Side-chain swaps in an antibody Fv modelled against a ThiS family protein

An arginine set between two glycines in a loop was the most distinctive residue of the site on this target, a ThiS family protein from Clostridia. An aspartate preceded it in the same loop, and several leucines lay on neighbouring strands.

Target sequence, possibly a single domain: MRVTVTFLGPAASFAGRTAAVLEVAAPATVKEILEVAANECGFRVDPAAWAVLLDGRGVPPEDWDACTVDQDCQLTVLPMLAGG

Starting antibody Fv: VH: QVQLVQSGAEVKKPGSSVKVSCKASGGTISKYVISWVRQAPGQGLEWMGWIVPLFGLTNYAQKFQGRVIITADESSNTAYMELNSLKSEDTAVYYCAKHQQEADRRFPFSVTGGLDIWGQGTMVTVSS VL: DIVLTQTPLSLPVSLGDQASISCRSSQSLVLSDGTNALHWYLQKPGQSPKLLIYKASNRASGVPDRFSGSGSGTDFTLKISRVEAEDLGVYFCSQNFKSSPLTFGAGTKLELK

The predicted pose of the binder on its target:
């Protein structure tokens, strides 16, 4: 499946780009997709640093392991405020 | 019933800044996604950005890059939009609006719903 | 940015007429759950916009059933089965597809002949 990962604000600086298009074997969890993005970009998977939207819906970090994607989608990565 | 009440009209000089407030009543602003939308006289609607106050997340339209700051204060139940380096073309009515809440509890918020509650608008006039 | 093209830009009517307004998107607005991230608003003179239809076809709370929305993908229509005086104003379509920047159509002014 094709996953577009969009990095907003400071997340783009850490990733070294504003977007990446990934080919990921379906099905995959949000966490697995983020790990593929980390391997392809200067991005680190850190549930304390990042918020993630799946097709415009917020996915809490505690659900990244359980939230499964089986078709083309967009993940948006934004920085969380410190202490959040 | 949720209501959004905005601050009063402002007259500003070019190069100055404006900060518009949007106070929620009948609801808790940190539970919402809040967008700011402006409308120049006789013109259409233009999205400026949104905030998810609970997570401190912001997304701005590229046109307003570096000039807009959207914030929220949970203790006052108020969102704010600050626009810097004002130009005459920034003369507009500025609206805050709440996105519809996500019904699916797996997703604590969504930016894809309609704007279901709007503030009354704040006229900002930029003139020399 | 996703461009929304509304037609017509001006729609003169008589009271009691059926009215139909088109919104065309530069790309598909279908979300992974099968819904469309396309919404309709009415703005009366001197007022804030009011949500009429969300996700292409769902009437917002308090909206009369003479308003209906249809379409999917790139092609959307708002219909008013019997225009009343309080329906006059400017109609906007809007999209918030995923996390893309929100955009609005240019508006359609519904006005008396």
């Amino acid at each position: 499946m094709r996953v577009t990962v969009t990095f907003l604000g400071p997340a783009a600086s850490f990733a070294g780009r504003t977007a990446a298009v990934l080919e990921v074997a379906a099905p995959a969890t949000v966490k697995e997709i983020l790990e593929v993005a980390a391997n392809e970009c200067g991005f680190r998977v850190d549930p304390a640093a990042w918020a993630v939207l799946l097709d415009g819906r917020g996915v809490p970090p505690e659900d990244w392991d359980a939230c499964t994607v089986d078709q083309d989608c967009q993940l948006t990565v934004l920085p969380m405020l410190a202490g959040g | 019933q949720v209501q959004l009440v905005q601050s009063g009209a402002e007259v500003k000089k070019p190069g100055s800044s404006v900060k518009v407030s949007c106070k929620a009543s009948g609801g808790t602003i940190s539970k919402y996604v809040i967008s700011w939308v402006r409308q120049a006289p006789g013109q259409g609607l233009e999205w400026m950005g949104w905030i998810v106050p609970l997570f401190g997340l912001t997304n701005y339209a590229q046109k307003f890059q570096g000039r807009v700051i959207i914030t929220a204060d949970e203790s006052s139940n108020t969102a704010y939009m600050e626009l810097n380096s004002l130009k005459s073309e920034d003369t507009a009515v500025y609206y805050c609006a709440k996105h519809q809440q996500e019904a699916d509890r797996r997703f604590p918020f969504s930016v894809t719903g309609g704007l279901d509650i709007w503030g009354q608008g704040t006229m900002v006039t930029v003139s020399s | 940015d996703i461009v929304l093209t509304q037609t017509p830009l001006s729609l003169p009517v008589s009271l009691g007429d059926q009215a139909s307004i088109s919104c065309r998107s530069s790309q598909s607005l279908v979300l992974s759950d099968g819904t469309n991230a396309l919404h309709w608003y009415l703005q009366k003179p001197g007022q804030s916009p009011k949500l009429l239809i969300y996700k292409a076809s769902n009437r917002a709370s308090g909206v009369p059933d003479r308003f209906s929305g249809s379409g999917s993908g790139t092609d959307f229509t708002l219909k008013i089965s019997r225009v009343e005086a309080e329906d006059l104003g400017v109609y906007f379509c809007s999209q918030n597809f995923k996390s893309s920047p929100l955009t609005f159509g240019a508006g359609t002014k519904l006005e008396l002949k």

All structures and outcomes were inferred from a predictive model, not measured. Heavy- and light-chain residues carry the prefixes H: and L:, target residues carry none, and numbering is sequential along each chain. Each mutant was made from the running best and compared with it.

1. This mutant combined F to L at position H:107 with V to P at position H:111. The phenylalanine had packed against R57 and V59, and the valine had lain on G56, sharing a backbone hydrogen bond with it. So altered, the binder was predicted to bind far less readily, and no reliable pose emerged. Proline lacks an amide hydrogen and leucine offers less surface than a ring, so either swap could have been responsible.

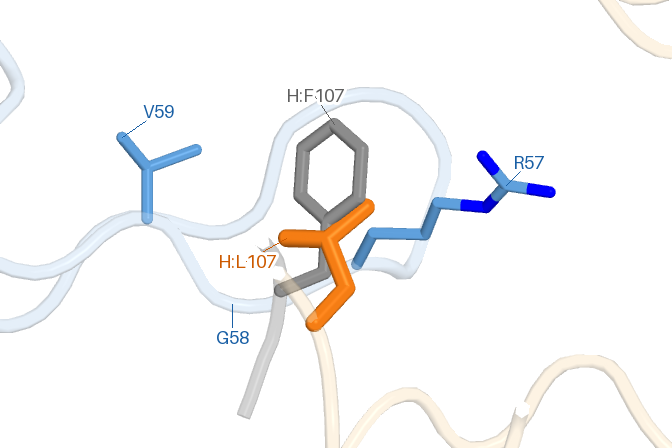
F to L at H:107 near R57, G58 and V59, overlaid on the earlier pose, with the old side chain gray, the new one orange and target residues blue. The close-ups each come from a single predicted structure, whose polar contacts are dashed; the text counts only contacts that most of the models share.

2. The swap L to W at position H:57 replaced a leucine resting on A51 and L78. The computed verdict was a loss. The model could not place the mutant with confidence, perhaps because an indole was too bulky for this hydrophobic patch.

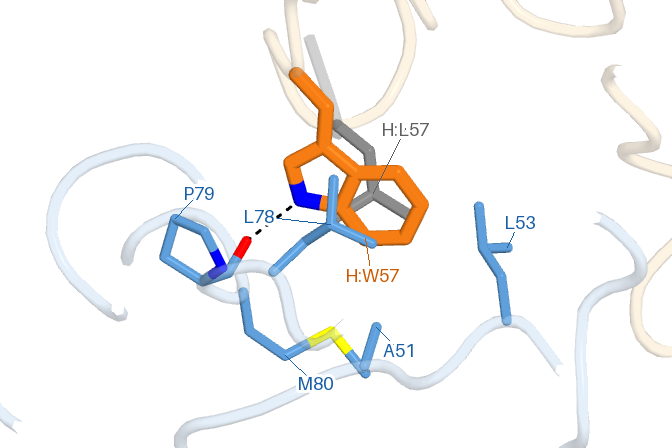
L to W at H:57, with target A51, L53, L78, P79 and M80.

3. G to W at position H:56 accompanied P to N at position H:108. The glycine had grazed L81, and the proline had packed against P60. This mutant was expected to bind much more weakly than the running best, and its pose was uncertain. A rigid ring near L81 or a polar amide against P60 may have fitted poorly.

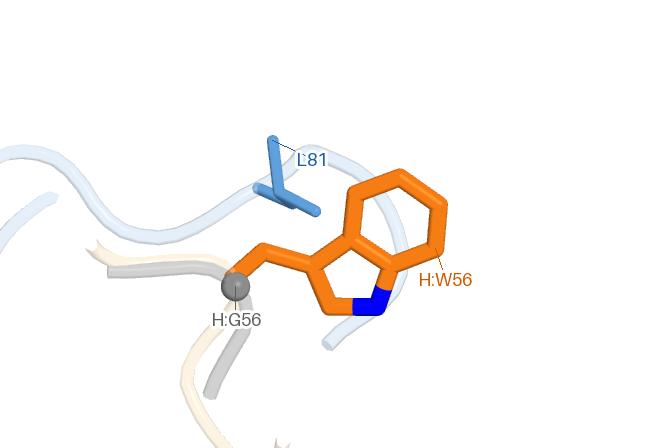
G to W at H:56 near target L81, overlaid on the earlier pose.

4. F to W at position H:107 was paired with S to D at position L:99. The ring had covered R57 and V59, while the serine had hydrogen-bonded to Q74 and T76. Together the swaps severely compromised predicted affinity and left no dependable pose. Crowding by the larger ring and burial of a charge were both plausible causes.

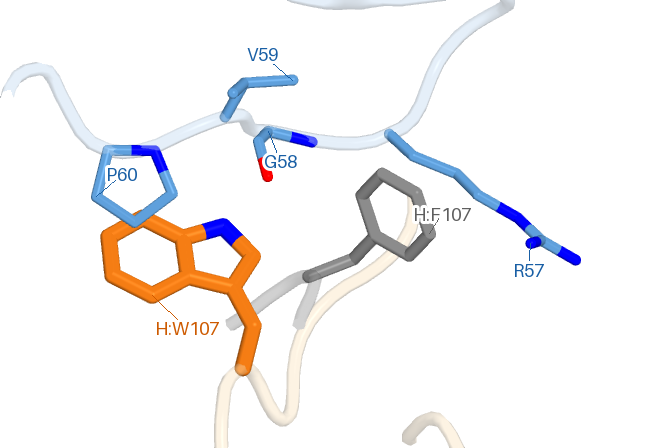
F to W at H:107 near target R57, G58, V59 and P60, overlaid on the earlier pose.

5. G to R at position H:56 changed only the glycine that had brushed L81. The binder was now predicted to bind more readily, and became the running best. The arginine packed against L81 and G83 and formed a backbone hydrogen bond with L81, although elsewhere H:R106 approached the like-charged R57. A long, flexible side chain probably suited the target's C-terminal tail.

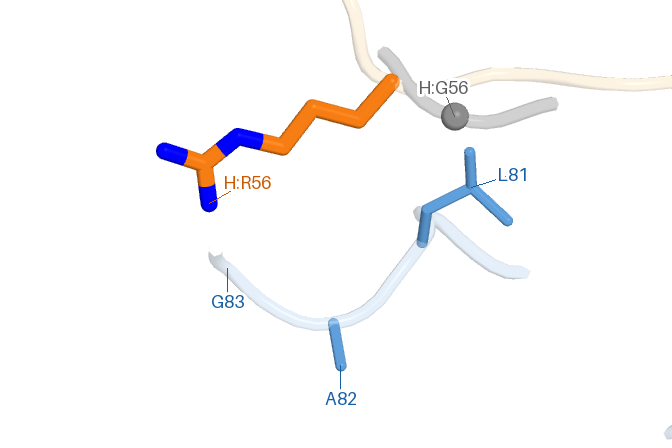
G to R at H:56, with target L81, A82 and G83.

6. D to W at position H:104 removed an aspartate in marginal contact with R57. The modelled result was a large loss, with no credible pose. So faint a contact hardly explained this, though the aspartate may have shaped CDR-H3 or offset nearby positive charge.

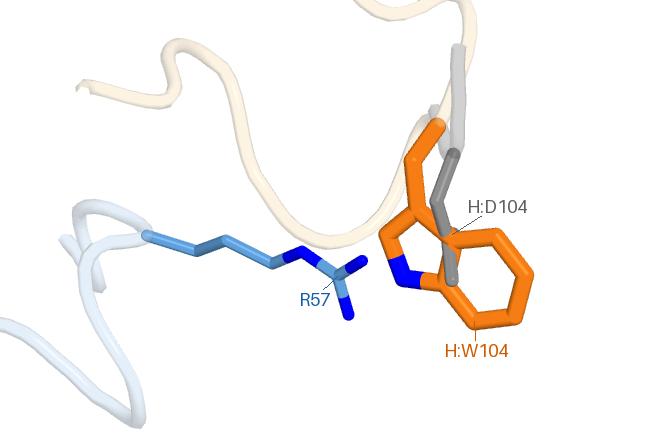
D to W at H:104, with target R57.

7. F to L at position H:55 replaced a ring that, in the running best, only skimmed P60 and M80. Predicted binding was far weaker, and the mutant found no settled placement. The contacts gave little explanation; the ring possibly supported the binder's own loops.

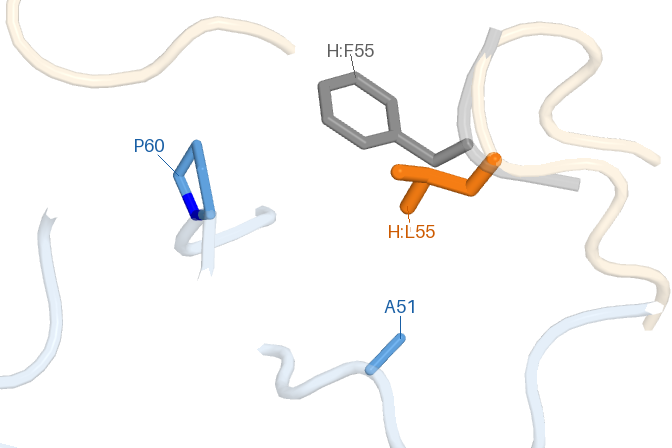
F to L at H:55 near target A51 and P60, overlaid on the earlier pose.

8. P to L at position H:108 exchanged the proline lying against P60. The swap improved computed affinity and was carried forward. Leucine kept the P60 packing and added a backbone hydrogen bond with G58, probably through the amide hydrogen that proline lacked. This seemed to outweigh the loss of the H:R56 contacts with L81 and of H:L57 packing on L78.

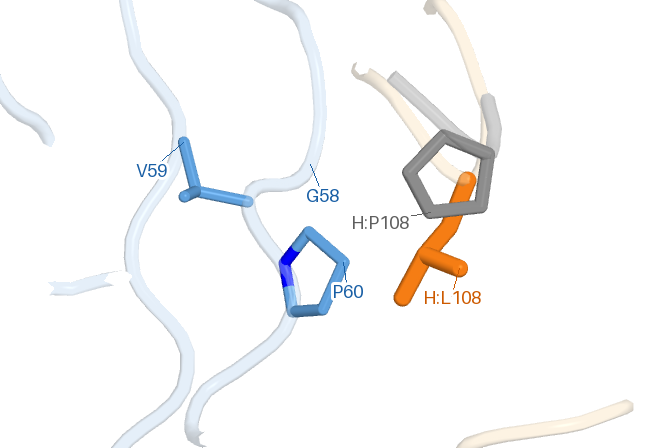
P to L at H:108, with target G58, V59 and P60.

9. T to N at position H:112 came with S to A at position L:99. The threonine had packed on G56, and the serine had touched and hydrogen-bonded to T76. The pair was predicted to bind more readily and became the running best. Asparagine hydrogen-bonded to the D55 backbone, while alanine lightly touched L53 and T76. L:L31 and L:S32 made new contacts with D55, and H:L57 regained L78. The salt bridges from H:E102 to R57 and from L:K98 to D55 disappeared, suggesting that neither was essential. Neither swap could be credited alone.

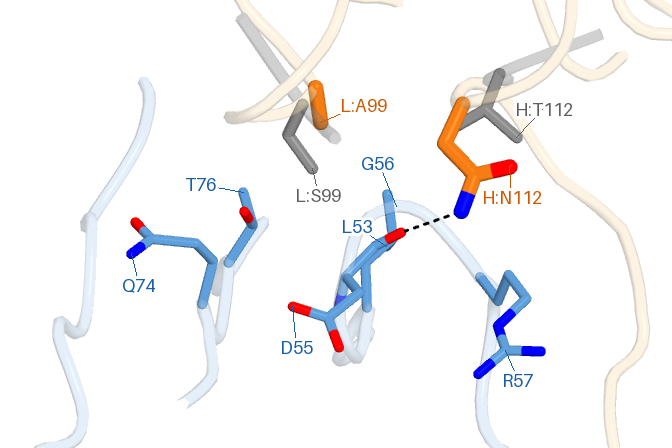
S to A at L:99 and T to N at H:112, with target L53, D55, G56, R57, Q74 and T76.

10. D to T at position H:104 was combined with L to I at position H:108. The aspartate had grazed R57, and the leucine had bonded to G58 and packed on P60. The prediction was a loss. Isoleucine preserved both interactions, but threonine made no lasting target contact and H:E102 stopped packing on R57. Removal of the aspartate was thus a plausible, though unisolated, cause.

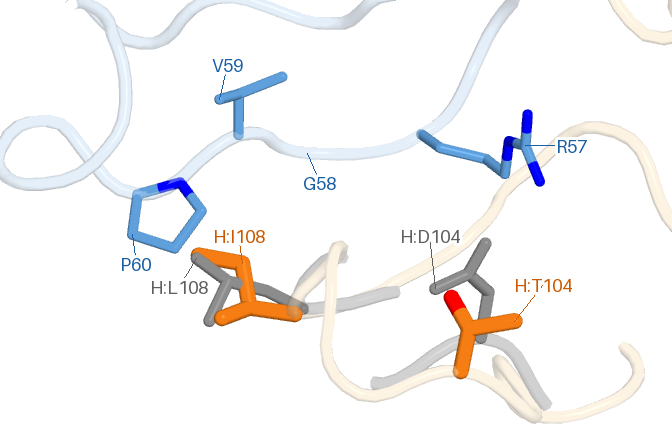
L to I at H:108 and D to T at H:104, with target R57, G58, V59 and P60.

11. S to T at position H:110 and S to M at position L:100 replaced serines that had packed on R57 and brushed L8, respectively. The mutant was expected to bind less strongly than the running best. Threonine only grazed G56 and R57, methionine only grazed Q74, and H:N112 lost its bond to D55. The added bulk may have eased the binder off the loop.

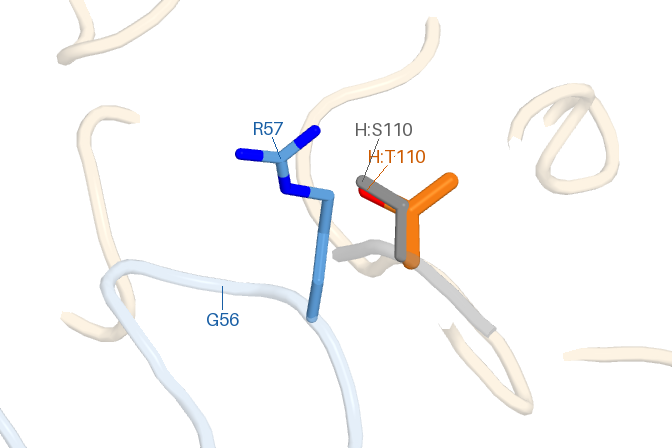
S to T at H:110, with target G56 and R57.

12. S to R at position H:110 was joined by N to F at position H:112, altering the residues that packed on R57 and bonded to the D55 backbone. Modelled affinity fell sharply, and no trustworthy pose remained. Arginine might have crowded or repelled R57, and a phenyl ring could not reproduce the asparagine's hydrogen bond.

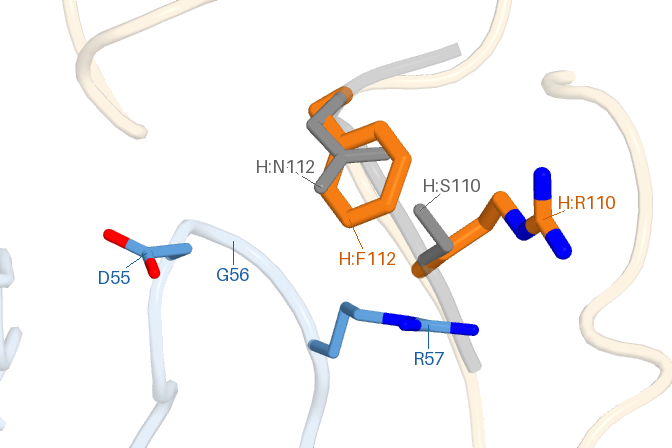
N to F at H:112 and S to R at H:110, with target D55, G56 and R57.

13. R to F at position H:56 was made alongside F to G at position H:109. The arginine had by then only skimmed L81 through G84, whereas the phenylalanine had packed on L53 and G58 and shared a backbone bond with G58. The binder was predicted to bind far less readily and could not be placed reliably. Losing the central ring seemed the likelier cause, although the swaps were not separated.

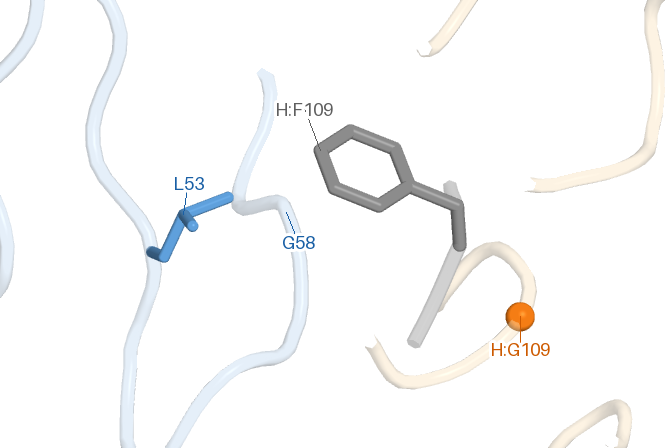
F to G at H:109, with target L53 and G58.

14. L to D at position L:31 replaced a leucine packed against D55. The computed verdict was a loss. The aspartate formed a salt bridge with R57, as H:E102 again did, but it also sat close to D55, and L:S32 lost its backbone bond to that residue. Repulsion between the carboxylates probably outweighed the new ion pairs.

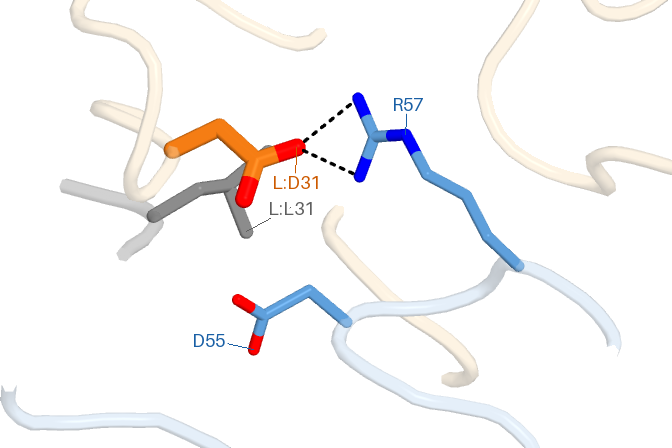
L to D at L:31, with target D55 and R57.

15. V to L at position H:52 concerned a residue with no persistent target contact. Predicted binding was weaker than that of the running best. Leucine did not engage the target either, but H:W50 lost its packing on L53, suggesting an indirect disturbance of CDR-H2.

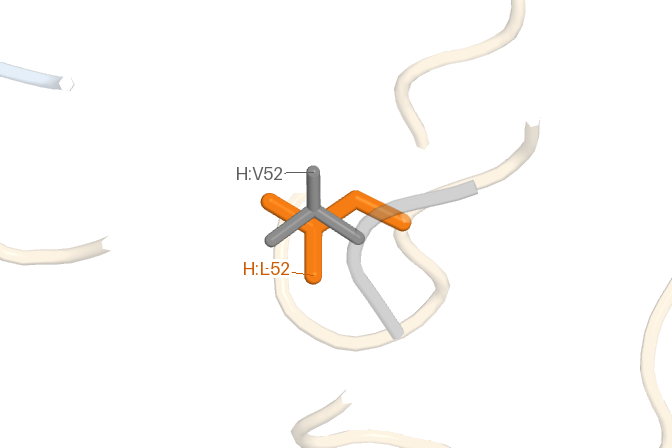
V to L at H:52, with no target residue close enough to be drawn.

16. L to P at position H:108 was coupled with A to S at position L:37. The leucine had bonded to G58 and packed on P60; the alanine had made no regular target contact. The swaps greatly reduced expected affinity. Proline packed on G58 and P60 without the backbone bond, and serine stayed clear of the target. The missing bond was the likely cause, consistent with mutant 8, though the serine could have contributed.

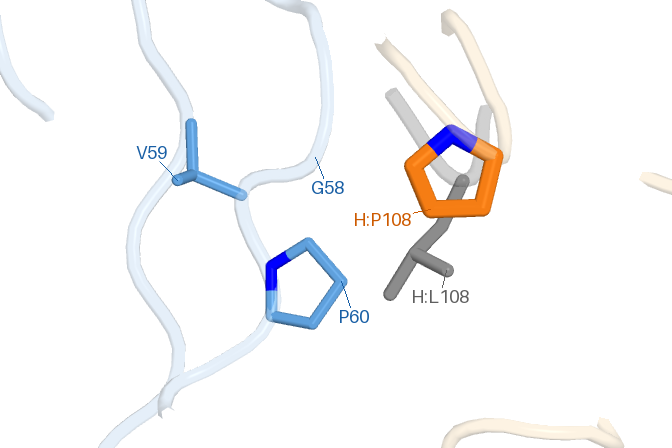
L to P at H:108, with target G58, V59 and P60.

17. T to I at position H:58 accompanied L to F at position L:31. The threonine had grazed L78, and the leucine had packed on D55. The binder was now predicted to bind more readily, and both swaps were kept. Isoleucine packed on L81, and phenylalanine maintained the D55 contact. H:R56 recovered its backbone bond with L81, H:W50 shifted from L53 to L78, and L:S32 traded its bonds to D55 for packing on Q71. Fuller hydrophobic coverage probably helped, but the share of each swap was unknown.

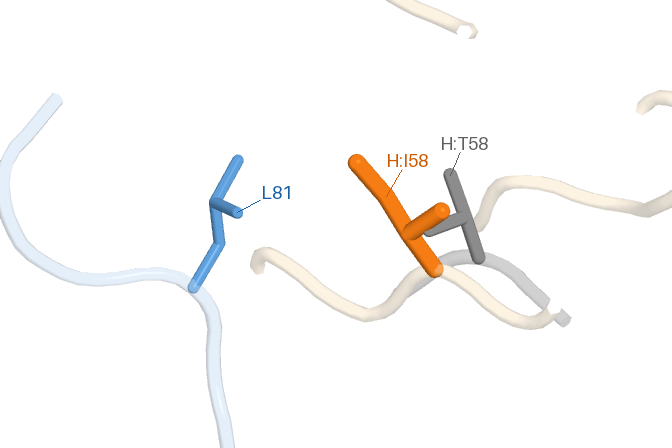
T to I at H:58, with target L81.

18. V to A at position H:111 was paired with D to F at position L:33. The valine had packed on L53 and G56 and bonded to the G56 backbone, while the aspartate no longer held a stable contact. The modelled outcome was a large loss. Alanine kept the bond but lost the packing, and phenylalanine merely brushed D55, R57 and Q71. The backbone bond may have needed a side chain large enough to reach L53, although the new ring could also have interfered.

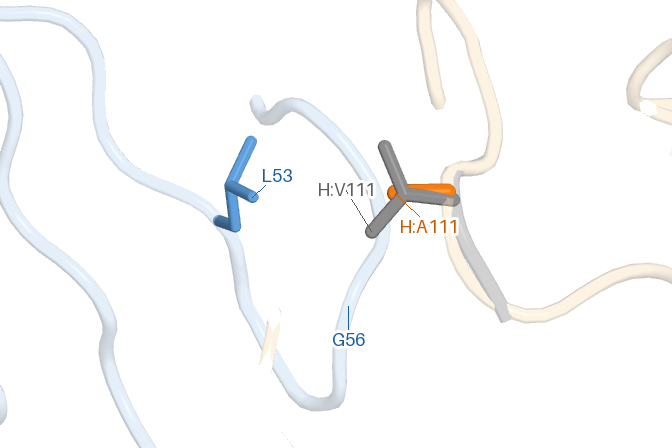
V to A at H:111, with target L53 and G56.

Mutant 17 was the overall best, with a confidently modelled interface and predicted binding far stronger than at the start. It carried H:R56, H:I58, H:L108, H:N112, L:F31 and L:A99.

Final sequence: VH: QVQLVQSGAEVKKPGSSVKVSCKASGGTISKYVISWVRQAPGQGLEWMGWIVPLFRLINYAQKFQGRVIITADESSNTAYMELNSLKSEDTAVYYCAKHQQEADRRFLFSVNGGLDIWGQGTMVTVSS VL: DIVLTQTPLSLPVSLGDQASISCRSSQSLVFSDGTNALHWYLQKPGQSPKLLIYKASNRASGVPDRFSGSGSGTDFTLKISRVEAEDLGVYFCSQNFKASPLTFGAGTKLELK

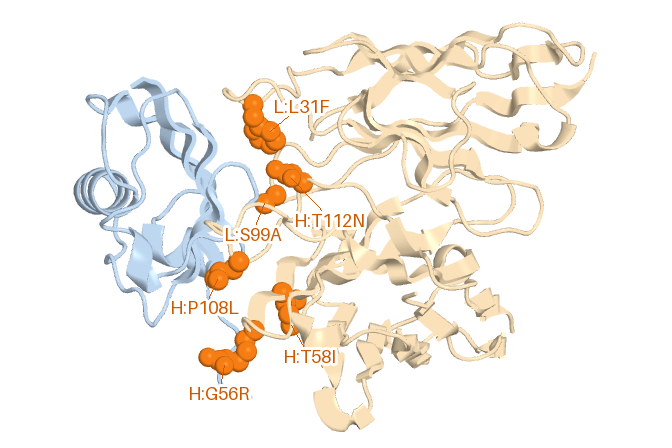
The whole final complex, with the target pale blue, the binder pale orange and side chains differing from the start as orange spheres.

The predictions favored a binder that followed the backbone of the target loop from D55 to P60. H:108 and H:109 bonded to G58, H:111 to G56, and an asparagine at H:112 to D55. Nonpolar side chains surrounded these bonds: phenylalanine at H:107 against R57 and V59, leucine at H:108 against P60, and phenylalanine at H:109 and valine at H:111 against L53. On the patch formed by A51, L78, M80 and L81, the favored set was tryptophan at H:50, leucine at H:57 and isoleucine at H:58, with a flexible arginine at H:56 along the tail. The light chain did best with a nonpolar residue at L:31 against D55 and a small, uncharged one at L:99 beside T76.

The predictions disfavored proline at H:108, tryptophan at H:57 and an acid next to D55, and, on the evidence of paired swaps only, enlarging H:110 or shrinking H:109 or H:111. They also favored leaving H:V52, H:F55 and H:D104 alone, despite their faint or absent contacts. Although D55 and R57 were charged, the best design met them through packing and backbone hydrogen bonding, with no salt bridge to either.